User: What is the starting design, and how does it sit on its target?

Reply: It is a 63-residue minibinder against a DUF2442 domain-containing protein from a Pseudomonadota bacterium. All structures and binding effects here come from computation, not measurement.

User: These are the starting sequences.

Target: MKLRIHHQELRFRLSAKDLDLLSSQKEIKEELKFSPTTKWTYSLKLSQSADQTGPELKATLPRIEMLLPEVQFQNWLQGPEIEWSYSQPEPELNILIEKDLK

Binder: SKPPSFMARLYRAFTPSYEEAMSELRESGSEEDEEIAENLRKMAEFIREAERDPDNASFEFEA

This is the structural model for those sequences.
Amino acid sequence: MKLRIHHQELRFRLSAKDLDLLSSQKEIKEELKFSPTTKWTYSLKLSQSADQTGPELKATLPRIEMLLPEVQFQNWLQGPEIEWSYSQPEPELNILIEKDLK
Amino acid sequence: SKPPSFMARLYRAFTPSYEEAMSELRESGSEEDEEIAENLRKMAEFIREAERDPDNASFEFEA
């Protein structure tokens, strides 16, 4: 799974394997190691909360966690659209989640 | 006061993480891993860009 951060935009790019893992395991997590003990993590996690209106960033750096409403994820996964986008107002962020099905 | 932007928060977190990692690797006396070396290079590049303008800096996480 790839994450690009640029100009207040977070773009997650998921392979077919990443999508299968997220759908089955409800979570996909990656580690970025800078030394044996210094690391950052980024993850997507499916949320079952009925109150969530869209993807939600929980940034407790060095942890980056994105909560995805499971119903919206499944609708997007089963649909024809490659990109799922959401504009978070505070902090201001554009969230993009892409299928990388090649 | 308004909370800092996500990019400003990212920059503030990257600098001490970079310094901690470099200190640890210096004590070990060797660069042990190509993945670690590439990640440190990307982090250093982001820090340099963000010193000029945090909102125009970019970082790509690959695993």

Which parts meet?

Reply: The binder's first helix lays Phe6, Leu10, Ala13 and Phe14 against a hydrophobic surface that includes target Ile5 and Trp40. Its second helix covers target Leu32 and Phe34. A short binder strand pairs with the target's first strand, through backbone hydrogen bonds from Phe59 to target Ile5 and from Phe61 to target Leu3. This design is the initial reference, and any candidate that beats the reference takes its place.

User: What does Glu24→Asp + Ala44→Gly + Asn56→Ser do?

Reply: It outperforms the start in silico and becomes the reference. Asp24, on the first helix, keeps glutamate's hydrogen bonds to target Ser35 and Thr37 but no longer lies against target Pro36. A shorter acid may hold those hydroxyls at less cost in flexibility. Ser56, in a loop, gives up a hydrogen bond to target His7, and position 44 has no lasting contact either way. The contacts don't explain the gain.

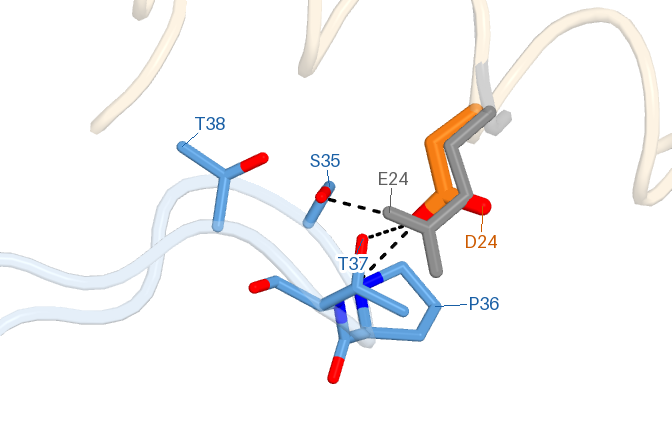
Glu24→Asp beside target Ser35, Pro36 and Thr37, with the old side chain gray, the new one orange and target residues blue. Here and below, any dashes link polar atoms that lie close in one sampled model; the description keeps to bonds found in a majority of the models.

User: What about Asn39→Arg + Phe61→Ala?

Reply: This candidate is expected to be a much weaker binder. Arg39, on the second helix, preserves asparagine's contacts. Ala61 keeps the strand pairing, but loses the ring's packing against target Leu3, Ile5, Trp40 and Ile64. An emptied hydrophobic pocket is the likelier cause.

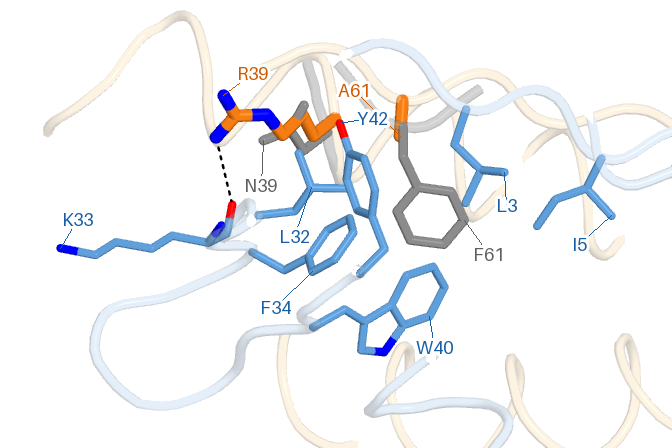
Phe61→Ala and Asn39→Arg among target Leu3, Ile5, Leu32, Phe34 and Trp40.

User: And Arg12→Ala + Ser30→Arg + Glu62→Ser?

Reply: It underperforms in silico. Position 12 makes no lasting contact, and Arg30 only grazes target Pro36. Just past the strand, Ser62 merely brushes target Lys2, which glutamate rests against. The binder's Phe6, Arg9 and Ala13 each lose a contact too, so no single cause stands out.

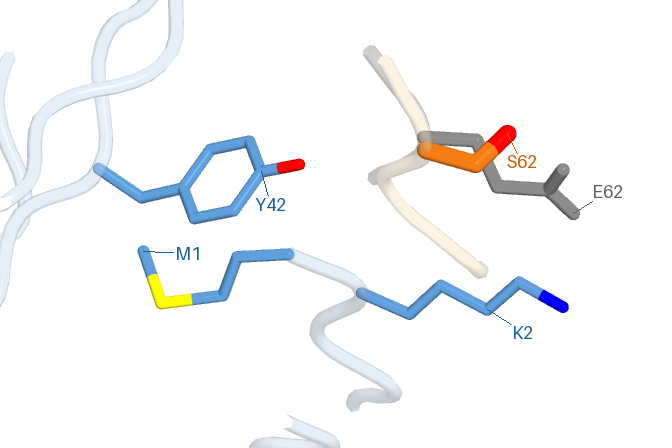
Glu62→Ser near target Met1, Lys2 and Tyr42.

User: How does Leu10→Ile + Phe59→Tyr fare?

Reply: The pair is predicted to be very harmful. Ile10 loses leucine's contact with target Trp40. Tyr59 still pairs with the target's strand but stops packing against target Leu32 and Phe34. Its hydroxyl may suit that greasy surface poorly, and isoleucine's branching may fit the helix less well.

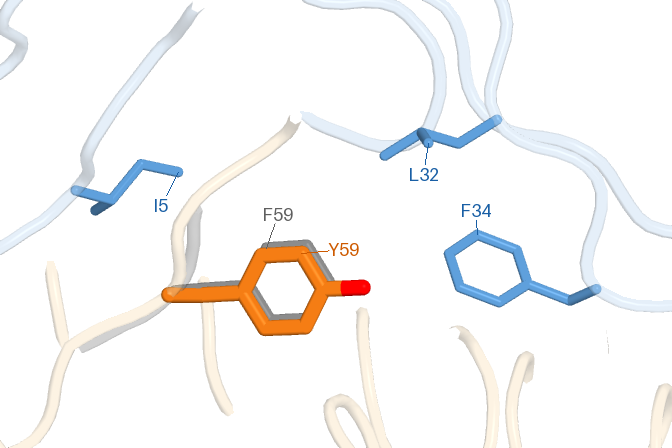
Phe59→Tyr with target Ile5, Leu32 and Phe34.

User: What happens with Arg9→Gln + Glu20→Ala + Ser56→Asn?

Reply: Together they are predicted to be harmless, with no real gain, so the reference stays. Gln9 drops arginine's hydrogen bond to the backbone of target Ala59, Asn56 regains contact with target His7, and position 20 skims target Thr38 as before. That hydrogen bond seems dispensable, unless the changes offset each other.

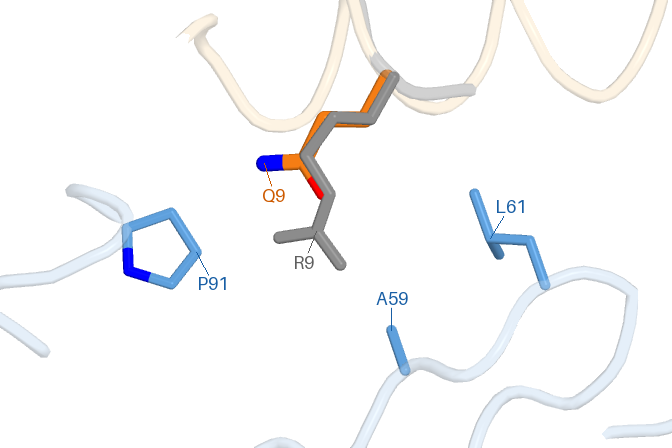
Arg9→Gln near target Ala59, Leu61 and Pro91.

User: And Glu20→Ala + Ser56→Pro + Glu62→Asp?

Reply: This one underperforms badly in silico, and no reliable bound arrangement emerges to show new contacts. Ala20 is tolerated in the previous candidate, which points toward the other replacements. Proline may distort the loop leading into the strand, or the shorter Asp62 may meet target Lys2 less well.

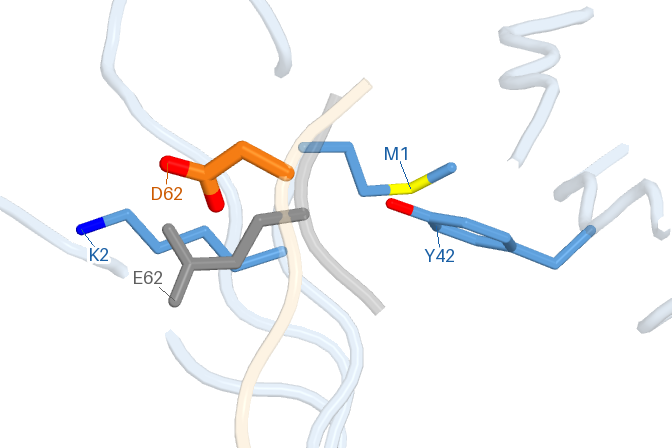
Glu62→Asp with target Met1, Lys2 and Tyr42.

User: What about Tyr11→Leu + Ser56→Asp + Glu62→Ala?

Reply: The set is predicted to be harmless, about level with the reference, and is not kept. Position 11 stays out of the interface, Asp56 only grazes target His6, and Ala62 sits loosely near target Lys2. Glu62 therefore looks optional here, and its removal alone is a poor explanation for the earlier setbacks.

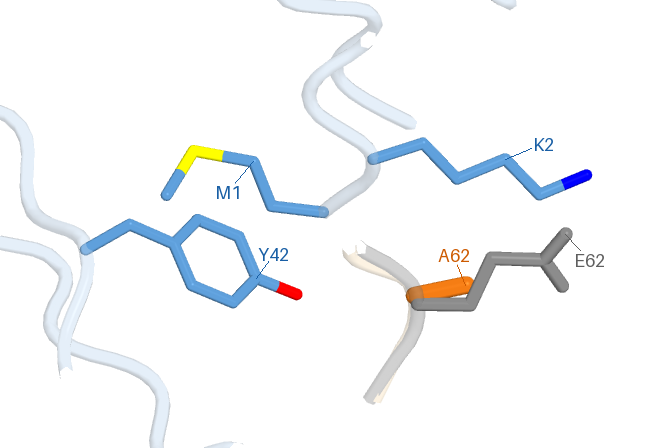
Glu62→Ala beside target Met1, Lys2 and Tyr42.

User: How does Met43→Ser + Phe59→Tyr + Glu62→Val do?

Reply: A far weaker binder is expected, and its placement is too uncertain to read. In the reference, Met43 on the second helix covers target Phe34 and Trp40, while Phe59 meets target Leu32 and Phe34. Both replacements bring hydroxyls to this nonpolar patch, a plausible cost, though Val62 could contribute.

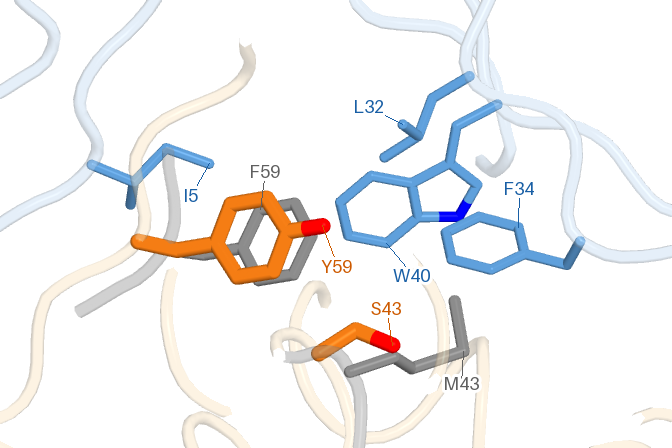
Phe59→Tyr and Met43→Ser with target Ile5, Leu32, Phe34 and Trp40.

User: What does Met7→Glu + Arg9→Gln do?

Reply: It is expected to be a stronger binder and becomes the reference. Glu7, early in the first helix, keeps methionine's contact with target Ile5 and adds hydrogen bonds to the backbone of target His7 and Gln8 and to that glutamine's side chain. A carboxylate suits such a polar loop. Gln9 again gives up the bond to target Ala59. Since it brings no gain in its earlier combination, Glu7 is the likelier contributor, though it is not tested alone.

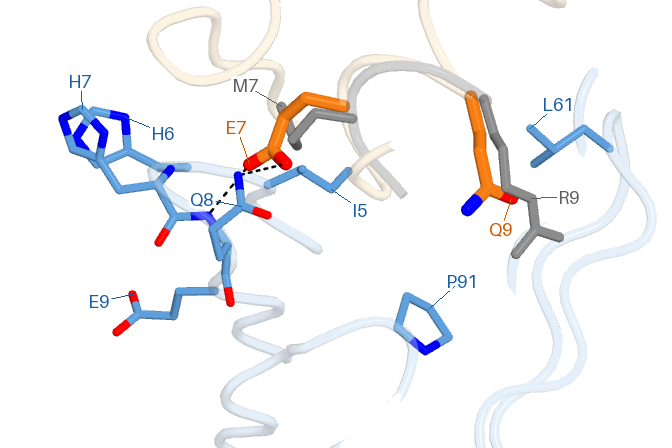
Met7→Glu and Arg9→Gln with target Ile5, His7, Gln8, Leu61 and Pro91.

User: And Glu7→Met + Gln9→Arg + Ser23→Arg?

Reply: The combination is predicted to be strongly harmful. Met7 cannot make glutamate's hydrogen bonds to the target loop, and Arg9 now rests on target Pro91. The binder's Phe59 also loses contact with target Leu32 and Phe34. This fits a useful role for Glu7, although Arg23, without touching the target steadily, may add to the loss.

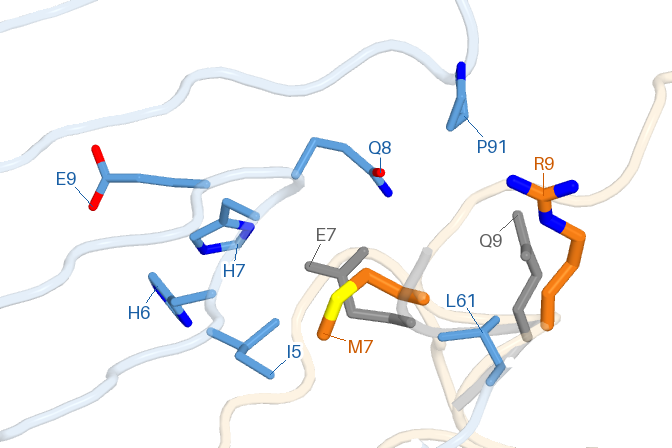
Glu7→Met and Gln9→Arg near target Ile5, His7, Gln8, Leu61 and Pro91.

User: What about Ser17→Thr + Ser28→Arg + Glu32→Pro?

Reply: This candidate outperforms the reference in silico, and all three carry forward. Thr17 keeps serine's hydrogen bond to target Trp40 and adds packing against that ring and target Phe34, plausibly through its extra methyl group. Arg28, at the end of the first helix, reaches target Pro36. Pro32 sits in a loop with no lasting target contact. Their individual shares are unknown.

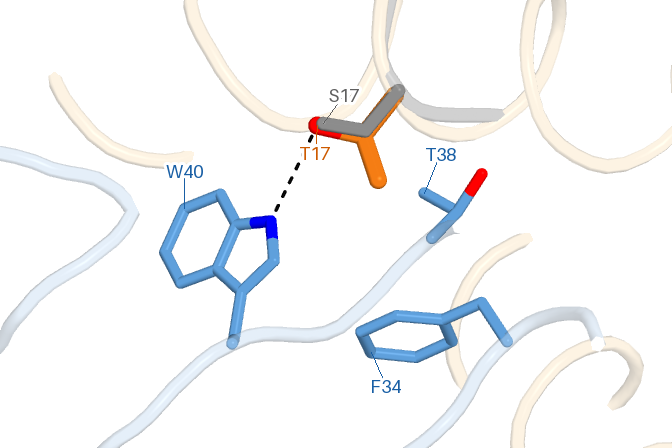
Ser17→Thr beside target Phe34, Thr38 and Trp40.

User: How does Phe14→Leu + Glu62→Val fare?

Reply: It underperforms by a wide margin in silico. Leu14 still meets target Trp40 and also touches target Pro62, but offers no aromatic face. Val62 stays against target Lys2 without the salt bridge that glutamate forms in this reference. The binder's Phe6 shifts away from target Leu10 and Ala59, suggesting a reseated helix.

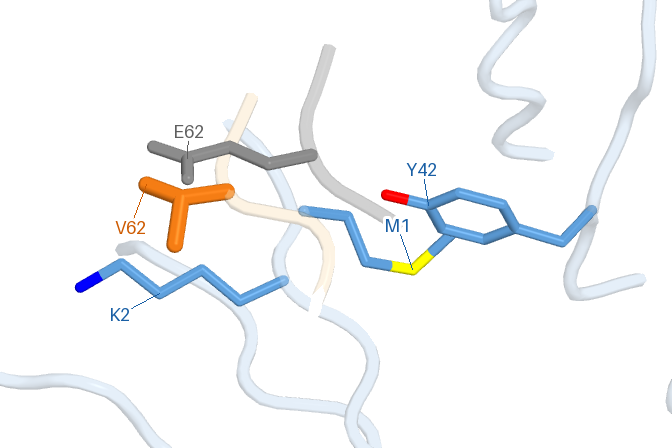
Glu62→Val near target Met1, Lys2 and Tyr42.

User: And Glu7→Asp + Phe14→Arg + Glu60→Gln?

Reply: Much weaker binding is expected. The shorter Asp7 keeps a backbone hydrogen bond to target Gln8, but loses the side-chain bond and the contact with target Ile5. Arg14 hardly reaches target Trp40, replacing a ring with a charge beside a hydrophobic surface. Position 60, in the strand, makes only glancing contacts either way, so the first two look more responsible.

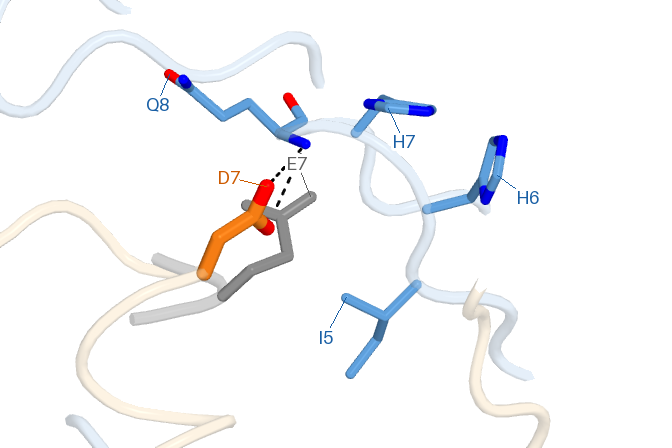
Glu7→Asp with target Ile5, His6, His7 and Gln8.

User: What happens with Phe6→Met + Glu20→Asp + Phe61→Arg?

Reply: These replacements are predicted to be harmful. Met6 retains target Ile5 and Leu93 but loses target Leu10, Leu57, Ala59 and Ile64. Arg61 keeps the backbone pairing while shedding the same pocket contacts as Ala61. Asp20 changes little. Both sites appear to prefer a broad nonpolar ring to a flexible chain.

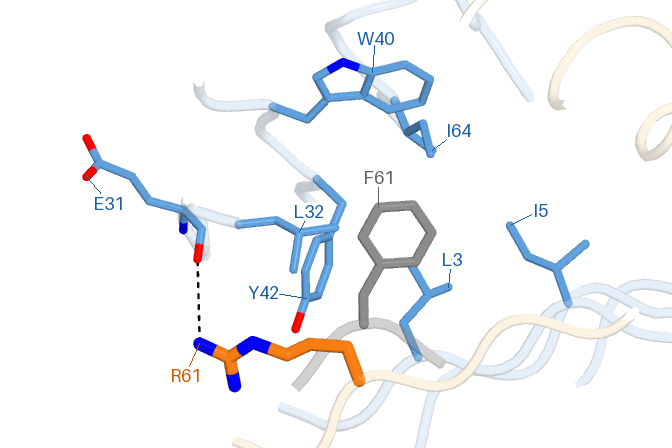
Phe61→Arg among target Leu3, Ile5, Leu32, Trp40, Tyr42 and Ile64.

User: What about Phe6→Leu + Leu25→Met + Glu62→Gln?

Reply: This is expected to be a far weaker binder. Leu6 reaches only target Ile5 and Leu10, leaving much of phenylalanine's pocket uncovered, so hydrophobicity alone seems insufficient. Met25 rests on target Ser35 as leucine does. Neutral Gln62 loses the salt bridge to target Lys2, and the binder's Glu7 loses a hydrogen bond to target Gln8.

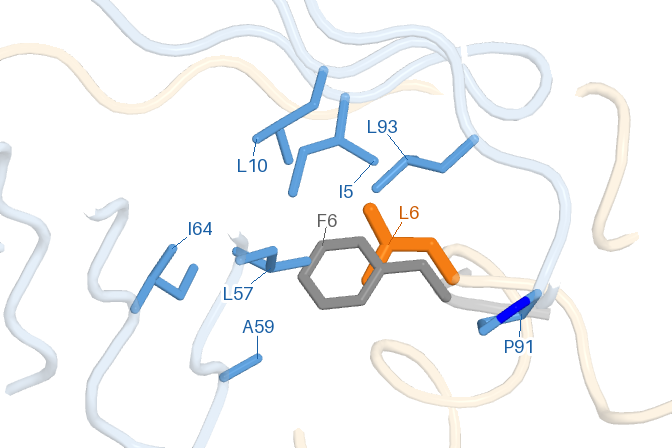
Phe6→Leu with target Ile5, Leu10, Leu57, Ala59, Ile64 and Leu93.

User: How does Tyr18→Gln + Glu20→Ala + Glu34→Arg + Glu49→Asp do?

Reply: The set is predicted to be helpful and becomes the reference. The contacts don't show why: helical positions 18, 34 and 49 have no lasting target partner before or after, and position 20 still just skims target Thr38. An effect on the binder's own fold or charge is possible.

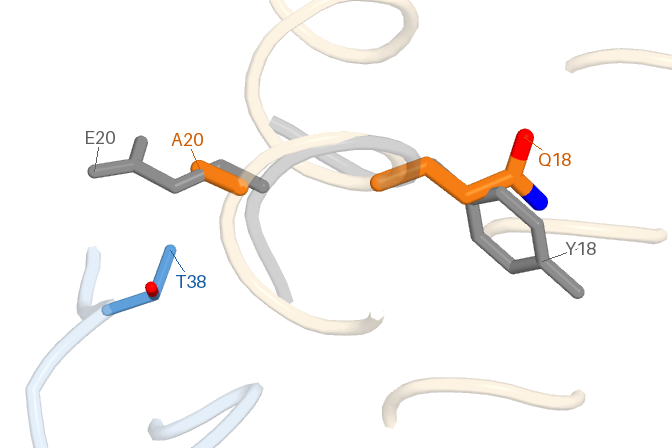
Glu20→Ala and Tyr18→Gln, shown with target Thr38.

User: And Phe14→Val + Arg28→Thr + Glu60→Val?

Reply: It underperforms heavily in silico. Val14 touches target Trp40 but not target Phe34, whereas phenylalanine spans both in this reference. Thr28 no longer reaches target Pro36. Val60 lies against target Arg4, giving up the salt bridge that Glu60 now makes with target Arg13. Any of these losses could matter.

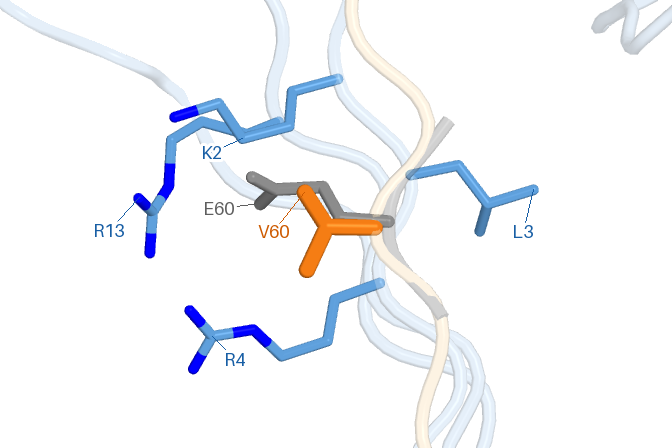
Glu60→Val near target Lys2, Leu3, Arg4 and Arg13.

User: What does Ala13→Phe + Thr17→Ile do?

Reply: The pair is predicted to be very harmful. Phe13 adds a contact with target Pro62, but the binder's Phe6 and Leu10 lose some of theirs, as if the bulk displaces the helix. Ile17 keeps target Phe34 but loses both packing and the hydrogen bond with target Trp40, having no hydroxyl to offer.

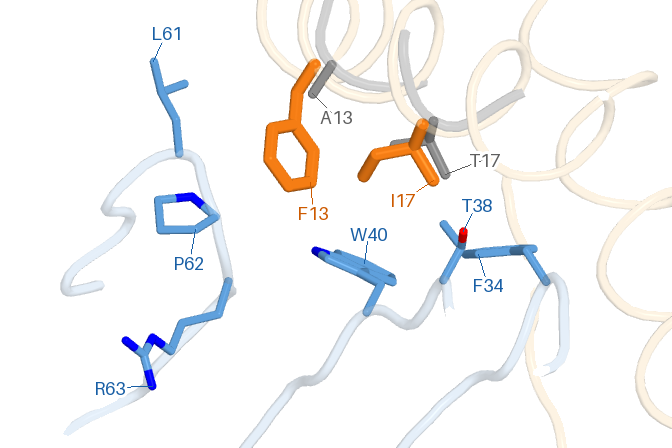
Ala13→Phe and Thr17→Ile with target Phe34, Trp40, Leu61 and Pro62.

User: Which design comes out best, and what does this target want?

Reply: The best is the reference reached with Tyr18→Gln + Glu20→Ala + Glu34→Arg + Glu49→Asp. It also carries Met7→Glu + Arg9→Gln + Ser17→Thr + Glu24→Asp + Ser28→Arg + Glu32→Pro + Ala44→Gly + Asn56→Ser. It far outperforms the start in silico, with a confidently predicted interface.

Its sequence is: SKPPSFEAQLYRAFTPTQEAAMSDLRERGSEPDREIAENLRKMGEFIRDAERDPDSASFEFEA

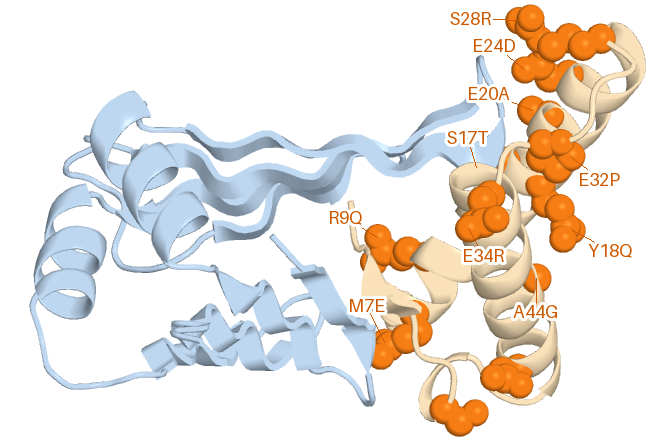
The whole final complex, with the target pale blue, the binder pale orange and side chains that differ from the start as orange spheres.

The predictions favor a paired strand and an aromatic core, though every candidate changes several residues at once. On the binder, Phe6 and Phe61 fill pockets on the target's sheet, while Phe14 and Phe59, supported by Leu10 and Met43, cover the patch around target Ile5, Leu32, Phe34 and Trp40. Beside target Trp40, they favor a small residue at 13 and threonine's hydroxyl and methyl at 17.

At the rim they favor Glu7 for the target's His7–Gln8 loop, Asp24 for target Ser35 and Thr37, and Arg28 against target Pro36. Glu60 and Glu62 complement target Arg13 and Lys2, although an earlier reference tolerates alanine at 62. The predictions argue against shrinking or charging the core phenylalanines, adding hydroxyls at 43 or 59, crowding position 13, removing the hydroxyl at 17 and, less clearly, putting proline at 56.